# Designing a minibinder for a Shewanella DUF6916 domain-containing protein

Target sequence: MHSIEDFNFKNIEAIKGELLLVEDTQGNSLSVTVRGVRTGSAHSGDYESFTTHLVDNEPQRIPQGSYNFSHSKIGQHFLFCTATSATDYEIVINRSKISQSPP

Starting binder: SMEEVLKFMEALSEEDAKKGFEQVLRSPGIPEKKKKEIMDKLKKFYEASPEERKKRLKEILKEMKKIVKKNEEAAEQMRNQFGPKIYDDVKELN

Computed backbone of the complex, before any changes:
């Protein structure tokens, strides 16, 4: 089972150039390419702050919104993507790194 | 804990925090007026003195708790955006 923490800077960086499957809630799907990833202001040992840059080779196929994004290294996660141009999209993450050890 | 959320929020720039909250608040079914109210409170959090930040953060998180309680998509986005730990702390806020 993949945790949302598997959608992280290291894993996204490792799949640069690969495809993510994008599915809406109606079962429609297409694929986008991971163009890259950059860190945000809080990215550190305690926090993950990063932006995933996605590119579609055909314009305007993905309205801004929330979709299931899937890849074998990250699992499937329901995430909001912002359209930054006709072909470019971003997923922004800002989170505290999880401690899942039981007390 | 409230202190851990405060530390996290203080580590984020205002711009990054704004992007994260906007992603949660763009979920369908959230009134535009409520979105604007919360974003304004977020701006005021970053403008506040250190002594006032905890109080202003509590105001934001109480509103976010109400939203995630009623809106399953917003709840999922909150958990995915900020992580399970922050999400759990928000849900447990009194």
């Amino acid at each position: 089972m993949h945790s949302i923490e598997d959608f992280n800077f290291k894993n996204i960086e490792a799949i640069k150039g690969e495809l993510l499957l994008v599915e809406d809630t109606q079962g429609n799907s297409l694929s986008v390419t991971v163009r890259g990833v950059r860190t945000g202001s809080a990215h550190s040992g305690d926090y993950e702050s990063f932006t995933t840059h996605l590119v579609d080779n055909e314009p305007q196929r993905i309205p801004q919104g929330s979709y299931n994004f899937s890849h074998s290294k990250i699992g499937q996660h329901f995430l909001f993507c912002t359209a930054t141009s006709a072909t470019d999209y971003e997923i922004v993450i800002n989170r505290s790194k999880i401690s899942q050890s039981p007390p | 804990s409230m202190e851990e959320v405060l530390k996290f929020m203080e580590a984020l720039s205002e711009e990054d925090a704004k992007k994260g909250f906007e992603q949660v608040l763009r979920s369908p079914g959230i009134p535009e007026k409520k979105k604007k109210e919360i974003m304004d409170k977020l701006k005021k959090f970053y403008e506040a003195s250190p002594e006032e930040r905890k109080k202003r953060l509590k105001e934001i998180l109480k509103e976010m708790k109400k939203i995630v309680k009623k809106n399953e998509e917003a709840a999922e986005q909150m958990r995915n955006q900020f992580g399970p730990k922050i999400y759990d702390d928000v849900k447990e806020l009194n």

Every structure and binding effect described here is a computational prediction, not a measurement.

## F8T and Q23N

Problem: Is the binder mutant F8T, Q23N predicted to be affinity-enhancing, affinity-reducing or neutral?

Solution: Strongly affinity-reducing, by prediction, so the starting design remains the running best. There, binder F8 rests against target Y47, N94, R95 and S96, and binder Q23 against target F80 and V92. The mutant cannot be placed reliably, perhaps because its shorter, polar side chains cover those patches poorly.

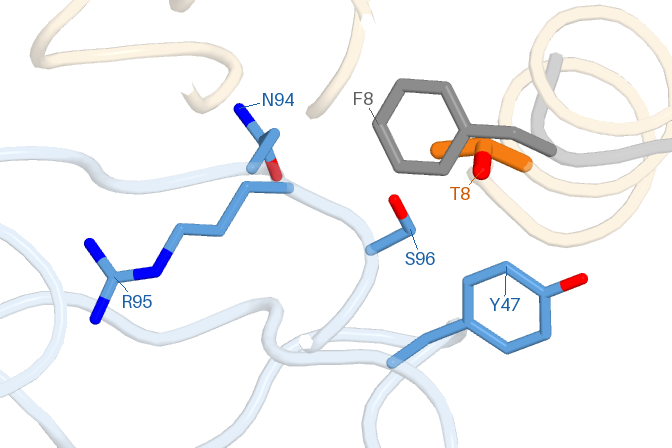
F8T, with the old side chain gray, the new one orange, and target Y47, N94, R95 and S96 blue. Throughout, dashed lines are the polar contacts of just the one model drawn; some don't hold up in repeat predictions, and the text doesn't count them.

## D16E and Q23W

Problem: What is the expected binding outcome of D16E with Q23W?

Solution: Diminished binding is expected, and neither swap stays. E16 keeps the aspartate's hydrogen bonds to target S41 but loses a backbone bond to target N94. W23 covers target F80 and V92, as glutamine does. Binder S13 also releases target S41, and binder Q81 leaves target I93. Neither swap can be blamed alone.

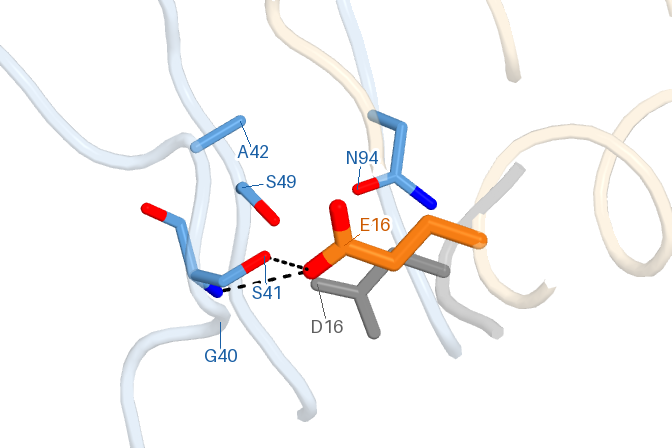
D16E beside target S41, A42 and N94.

## R26N and F82Q

Problem: Do R26N and F82Q tend to improve or spoil predicted binding?

Solution: They spoil it badly in the model and are dropped. In the running best, R26 lies against target F80, and binder F82 shares a backbone hydrogen bond with target S96. The mutant has no dependable bound arrangement, leaving the cause unclear.

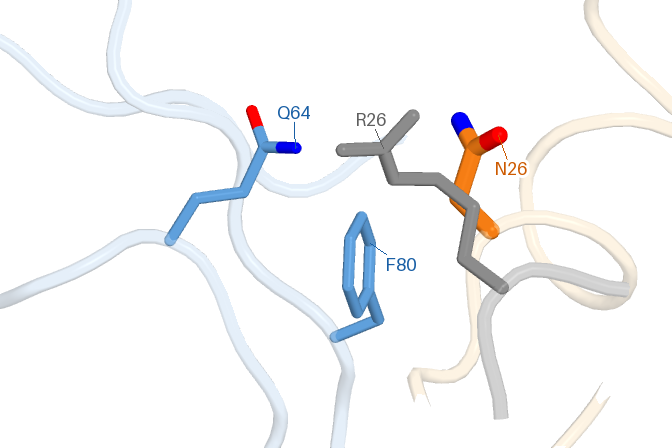
R26N, overlaid on the earlier design's pose, near target Q64 and F80.

## F8K, L12M, E76K and F82I

Problem: Quick check on F8K, L12M, E76K and F82I: gain, loss or wash?

Solution: A large predicted loss, so the running best stands. No convincing complex forms. Binder L12 originally meets target A42 and N94, and binder E76 meets target F78. Putting a charge where F8 covers target Y47 may be costly, but the other swaps could contribute.

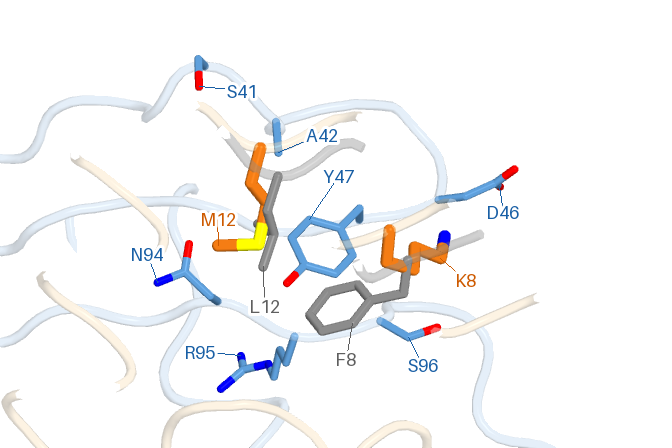
F8K and L12M near target A42, Y47 and N94.

## D16E and R26A

Problem: What is your verdict on D16E with R26A: a help, a hindrance or neither?

Solution: A help to predicted binding, and this mutant becomes the running best. The longer E16 both hydrogen-bonds to target S41 and presses against it, though the S13 bonds to that serine disappear. A26 still touches target F80, and binder Q23 gains a hydrogen bond to the backbone of target V92. Trimming arginine may let helix 2 settle better, although its effect is not isolated.

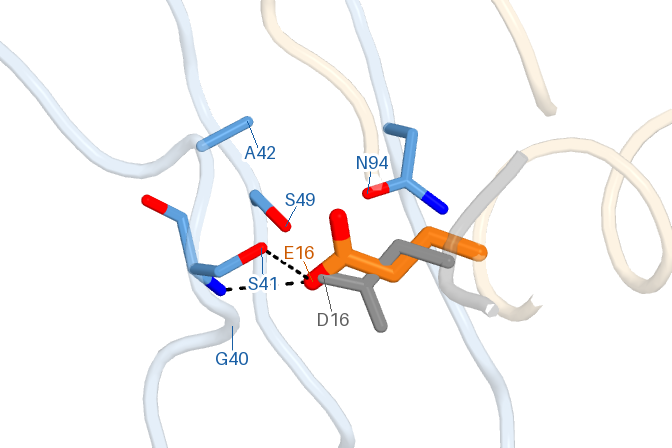
D16E with target G40, S41 and N94.

## E4K and Q23W

Problem: Would the E4K, Q23W mutant be a stronger or weaker candidate for binding?

Solution: Weaker, the prediction suggests, so it is set aside. K4 reaches the backbone of target S99, whereas E4 has no lasting contact. W23 lies against target F80 and V92 but gives up glutamine's hydrogen bond to V92. The new contacts may not repay that loss here.

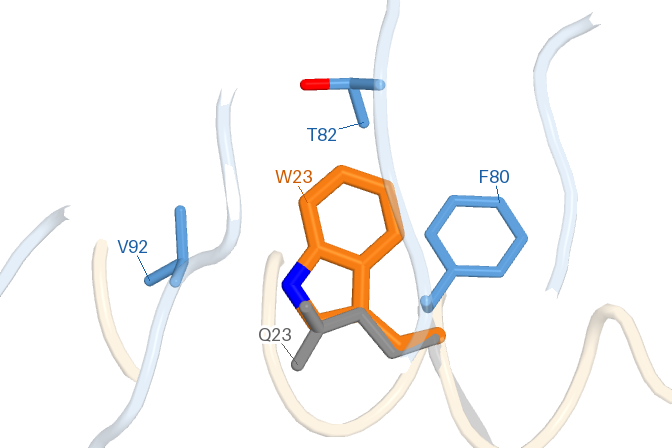
Q23W beside target F80, T82 and V92.

## F8L, E16D, E76R and F82L

Problem: How would you classify F8L, E16D, E76R and F82L together: affinity-enhancing, affinity-reducing or neutral?

Solution: Affinity-reducing, as computed, and none is kept. L8 retains target Y47 and R95 but loses N94 and S96. D16 trades snug contact with target S41 for a backbone bond to target N94. R76 still meets target F78, and position 82 stays marginal. With contacts also gained elsewhere, no single cause stands out.

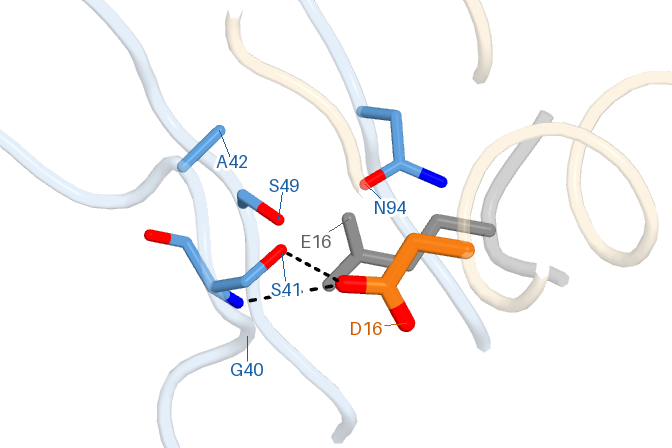
E16D near target S41, A42 and N94.

## E4K, F8L, G20A and K69E

Problem: What binding outcome do you expect from E4K, F8L, G20A and K69E?

Solution: Improved binding is predicted, and all four enter the running best. L8 keeps only target Y47 among phenylalanine's partners, but K4 adds a backbone hydrogen bond to that tyrosine, and binder A11 and L12 settle against target A42. A20 grazes target N94, while E69 stays off the interface. The smaller leucine may let helix 1 reseat, though the credit belongs to the set.

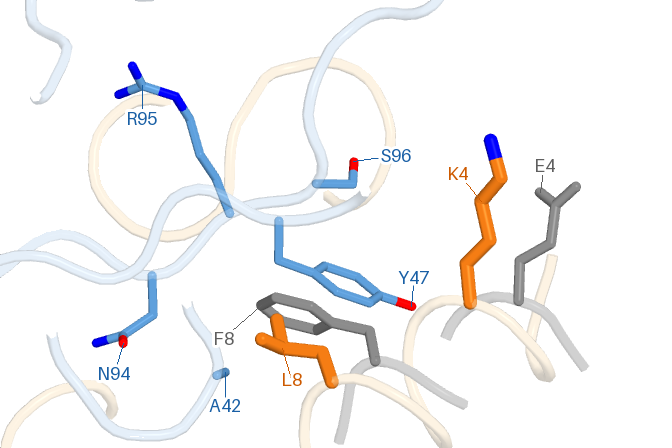
F8L and E4K near target A42, Y47 and N94.

## Q23W and D89E

Problem: Does Q23W with D89E tend to improve or spoil binding?

Solution: It improves modelled binding, and both swaps carry forward. W23 takes over glutamine's contact with target F80, and position 89 makes no steady contact either way. Binder L8 gains target N94, E22 gains target T82, and Q77 gains target F80, while binder Q81 loses contacts. An indole plausibly suits an aromatic neighbour, but Q23W also appears in two losing mutants, so context seems to matter.

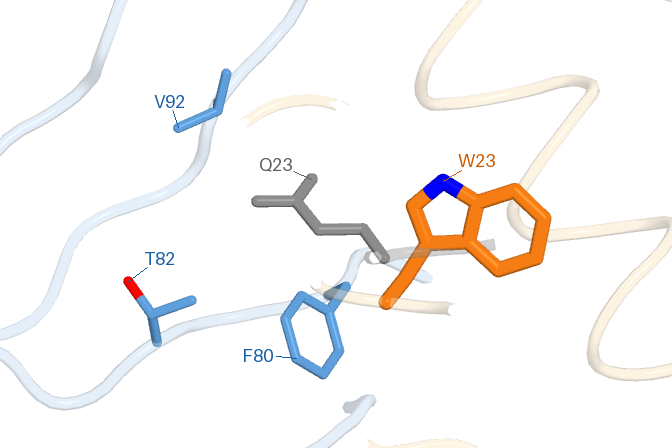
Q23W with target F80, T82 and V92.

## K4E, L8F, E22K and W23H

Problem: K4E, L8F, E22K and W23H: gain, loss or wash?

Solution: A predicted loss, leaving the running best unchanged. F8 and H23 touch more of the target, but E4 loses the bond to target Y47, and K22 abandons target F80 and T82. Binder A11 and L12 also leave target A42. Broader contact at some positions apparently need not offset losses at others.

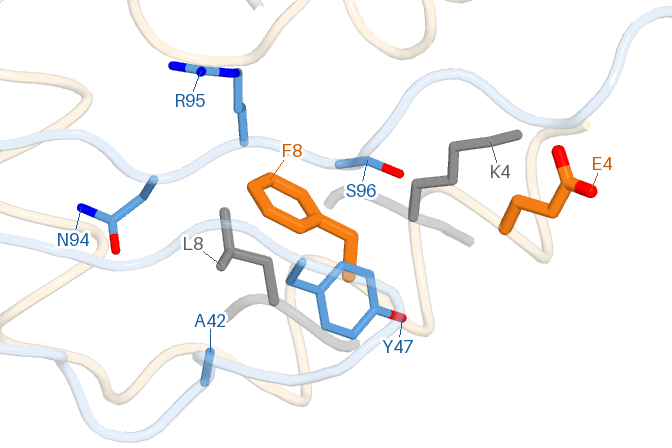
L8F and K4E near target A42, Y47 and R95.

## L12W, Q77L, F82H and K85W

Problem: Are L12W, Q77L, F82H and K85W a help, a hindrance or neither?

Solution: A major hindrance to predicted binding, and all are discarded. L77 still fits against the target, but its side chain cannot make glutamine's hydrogen bonds to target S66 and the F78 and F80 backbone. W12 loses target A42, H82 remains peripheral, and W85 shifts from target I98 to Y47 and S96. The missing bonds at 77 are a plausible, unisolated cause.

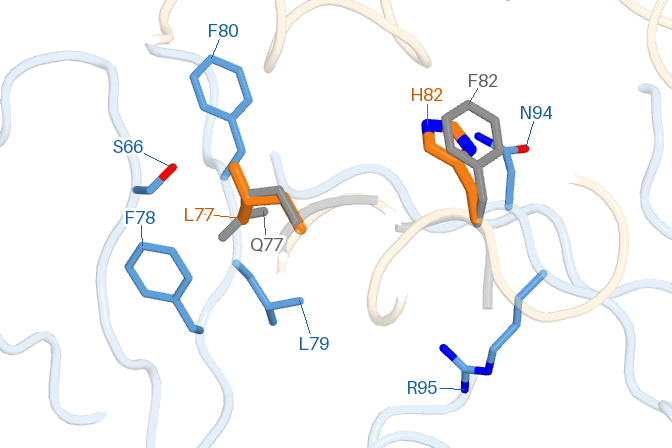
Q77L and F82H near target S66, F78, F80 and N94.

## S27V and P50D

Problem: Would S27V with P50D make a stronger or weaker candidate?

Solution: Stronger, by prediction, and this becomes the running best. Neither position steadily touches the target before or after. Binder Q77 even loses its packing against target F80, as does binder N80 against target L79. The contacts do not explain the gain.

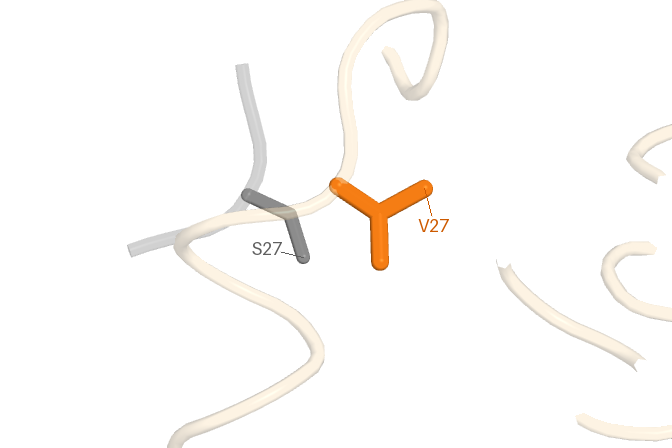
S27V, with no target residue close enough to draw.

## E16Y and E76F

Problem: Is the E16Y, E76F mutant affinity-enhancing, affinity-reducing or neutral?

Solution: Sharply affinity-reducing in the computation, so both glutamates stay. E16 hydrogen-bonds to the side chain and backbone of target S41, and E76 leans on target F78. The mutant finds no trustworthy placement, possibly because a bulky ring cannot stand in for the carboxylate at 16.

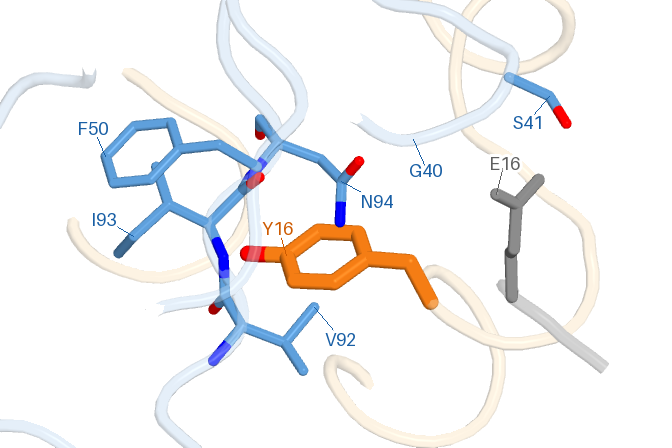
E16Y, overlaid on the earlier design's pose, near target S41, F50 and N94.

## E16F and G83F

Problem: What is the expected outcome of E16F with G83F?

Solution: Greatly diminished binding is expected, and the pair is rejected. The bound arrangement becomes uncertain. F16 has no side-chain group to hydrogen-bond with target S41. Replacing binder G83, which only brushes target R95, could also strain its loop.

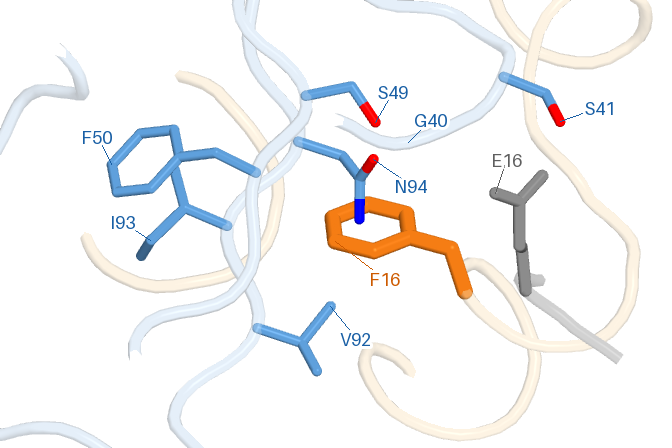
E16F, overlaid on the earlier design's pose, near target S41, V92 and N94.

## K7R, F82V, P84A and I86N

Problem: Do K7R, F82V, P84A and I86N tend to improve or spoil binding?

Solution: They severely spoil predicted binding, and the running best holds. R7 loosens lysine's contact with target Y47, V82 stays marginal, and A84 loses a faint touch on target I4 and E5. N86 exchanges packing against target R95 for a hydrogen bond to target S96, while binder K85 leaves target S96 and I98. One polar bond may be poor payment for that packing.

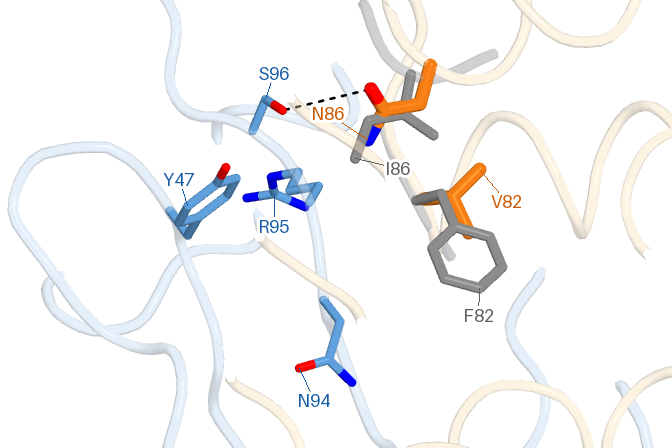
I86N and F82V near target N94, R95 and S96.

## L8V and E16K

Problem: Quick check on L8V with E16K: gain, loss or wash?

Solution: A heavy predicted loss, and neither swap is adopted. No reliable complex emerges. Valine may fall short of leucine's partners, target Y47 and N94, while lysine reverses the charge facing target S41 and cannot accept hydrogen bonds with its side chain. Either could be responsible.

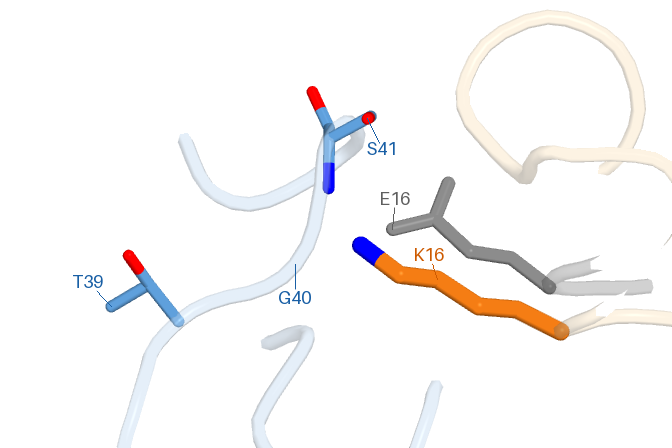
E16K, overlaid on the earlier design's pose, near target T39, G40 and S41.

## The overall best and what the target wants

The best design is the S27V, P50D mutant, which also inherits E4K, F8L, D16E, G20A, Q23W, R26A, K69E and D89E. It is predicted to bind far better than the start, with a confidently modelled interface.

Final binder: SMEKVLKLMEALSEEEAKKAFEWVLAVPGIPEKKKKEIMDKLKKFYEASDEERKKRLKEILKEMKKIVEKNEEAAEQMRNQFGPKIYDEVKELN

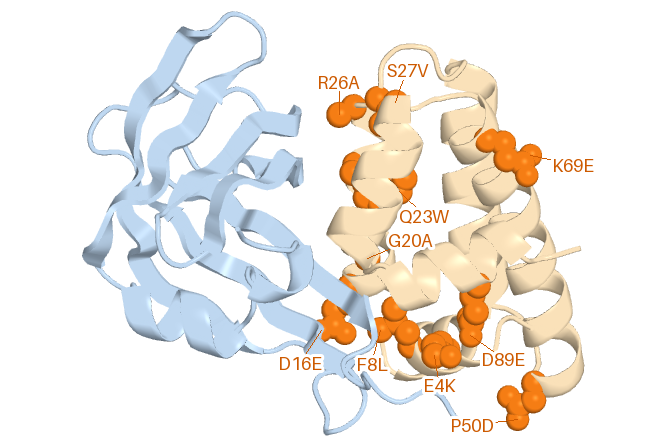
The final complex, with the target pale blue, the binder pale orange and changed side chains as orange spheres.

The predictions favor a binder that combines polar anchors with packing around the target's aromatic residues. Binder E16 supplies a carboxylate for target S41, while the amides of binder Q77 and N80 bond to the backbone of target F78, with Q77 also reaching target S66. Binder K4, K7 and L8 engage target Y47, and nonpolar A11 and L12 cover target A42. Binder E22, aromatic W23 and small A26 surround target F80, binder E73 and E76 flank target F78, and the aliphatic portions of binder K85 and I86 meet the target's R95 to I98 stretch.

They disfavor aromatic or positive residues at binder position 16, short or charged ones at 8, and loss of the amide at 77 or the packing at 85 and 86. Because every mutant combines swaps, each of these preferences is an inference.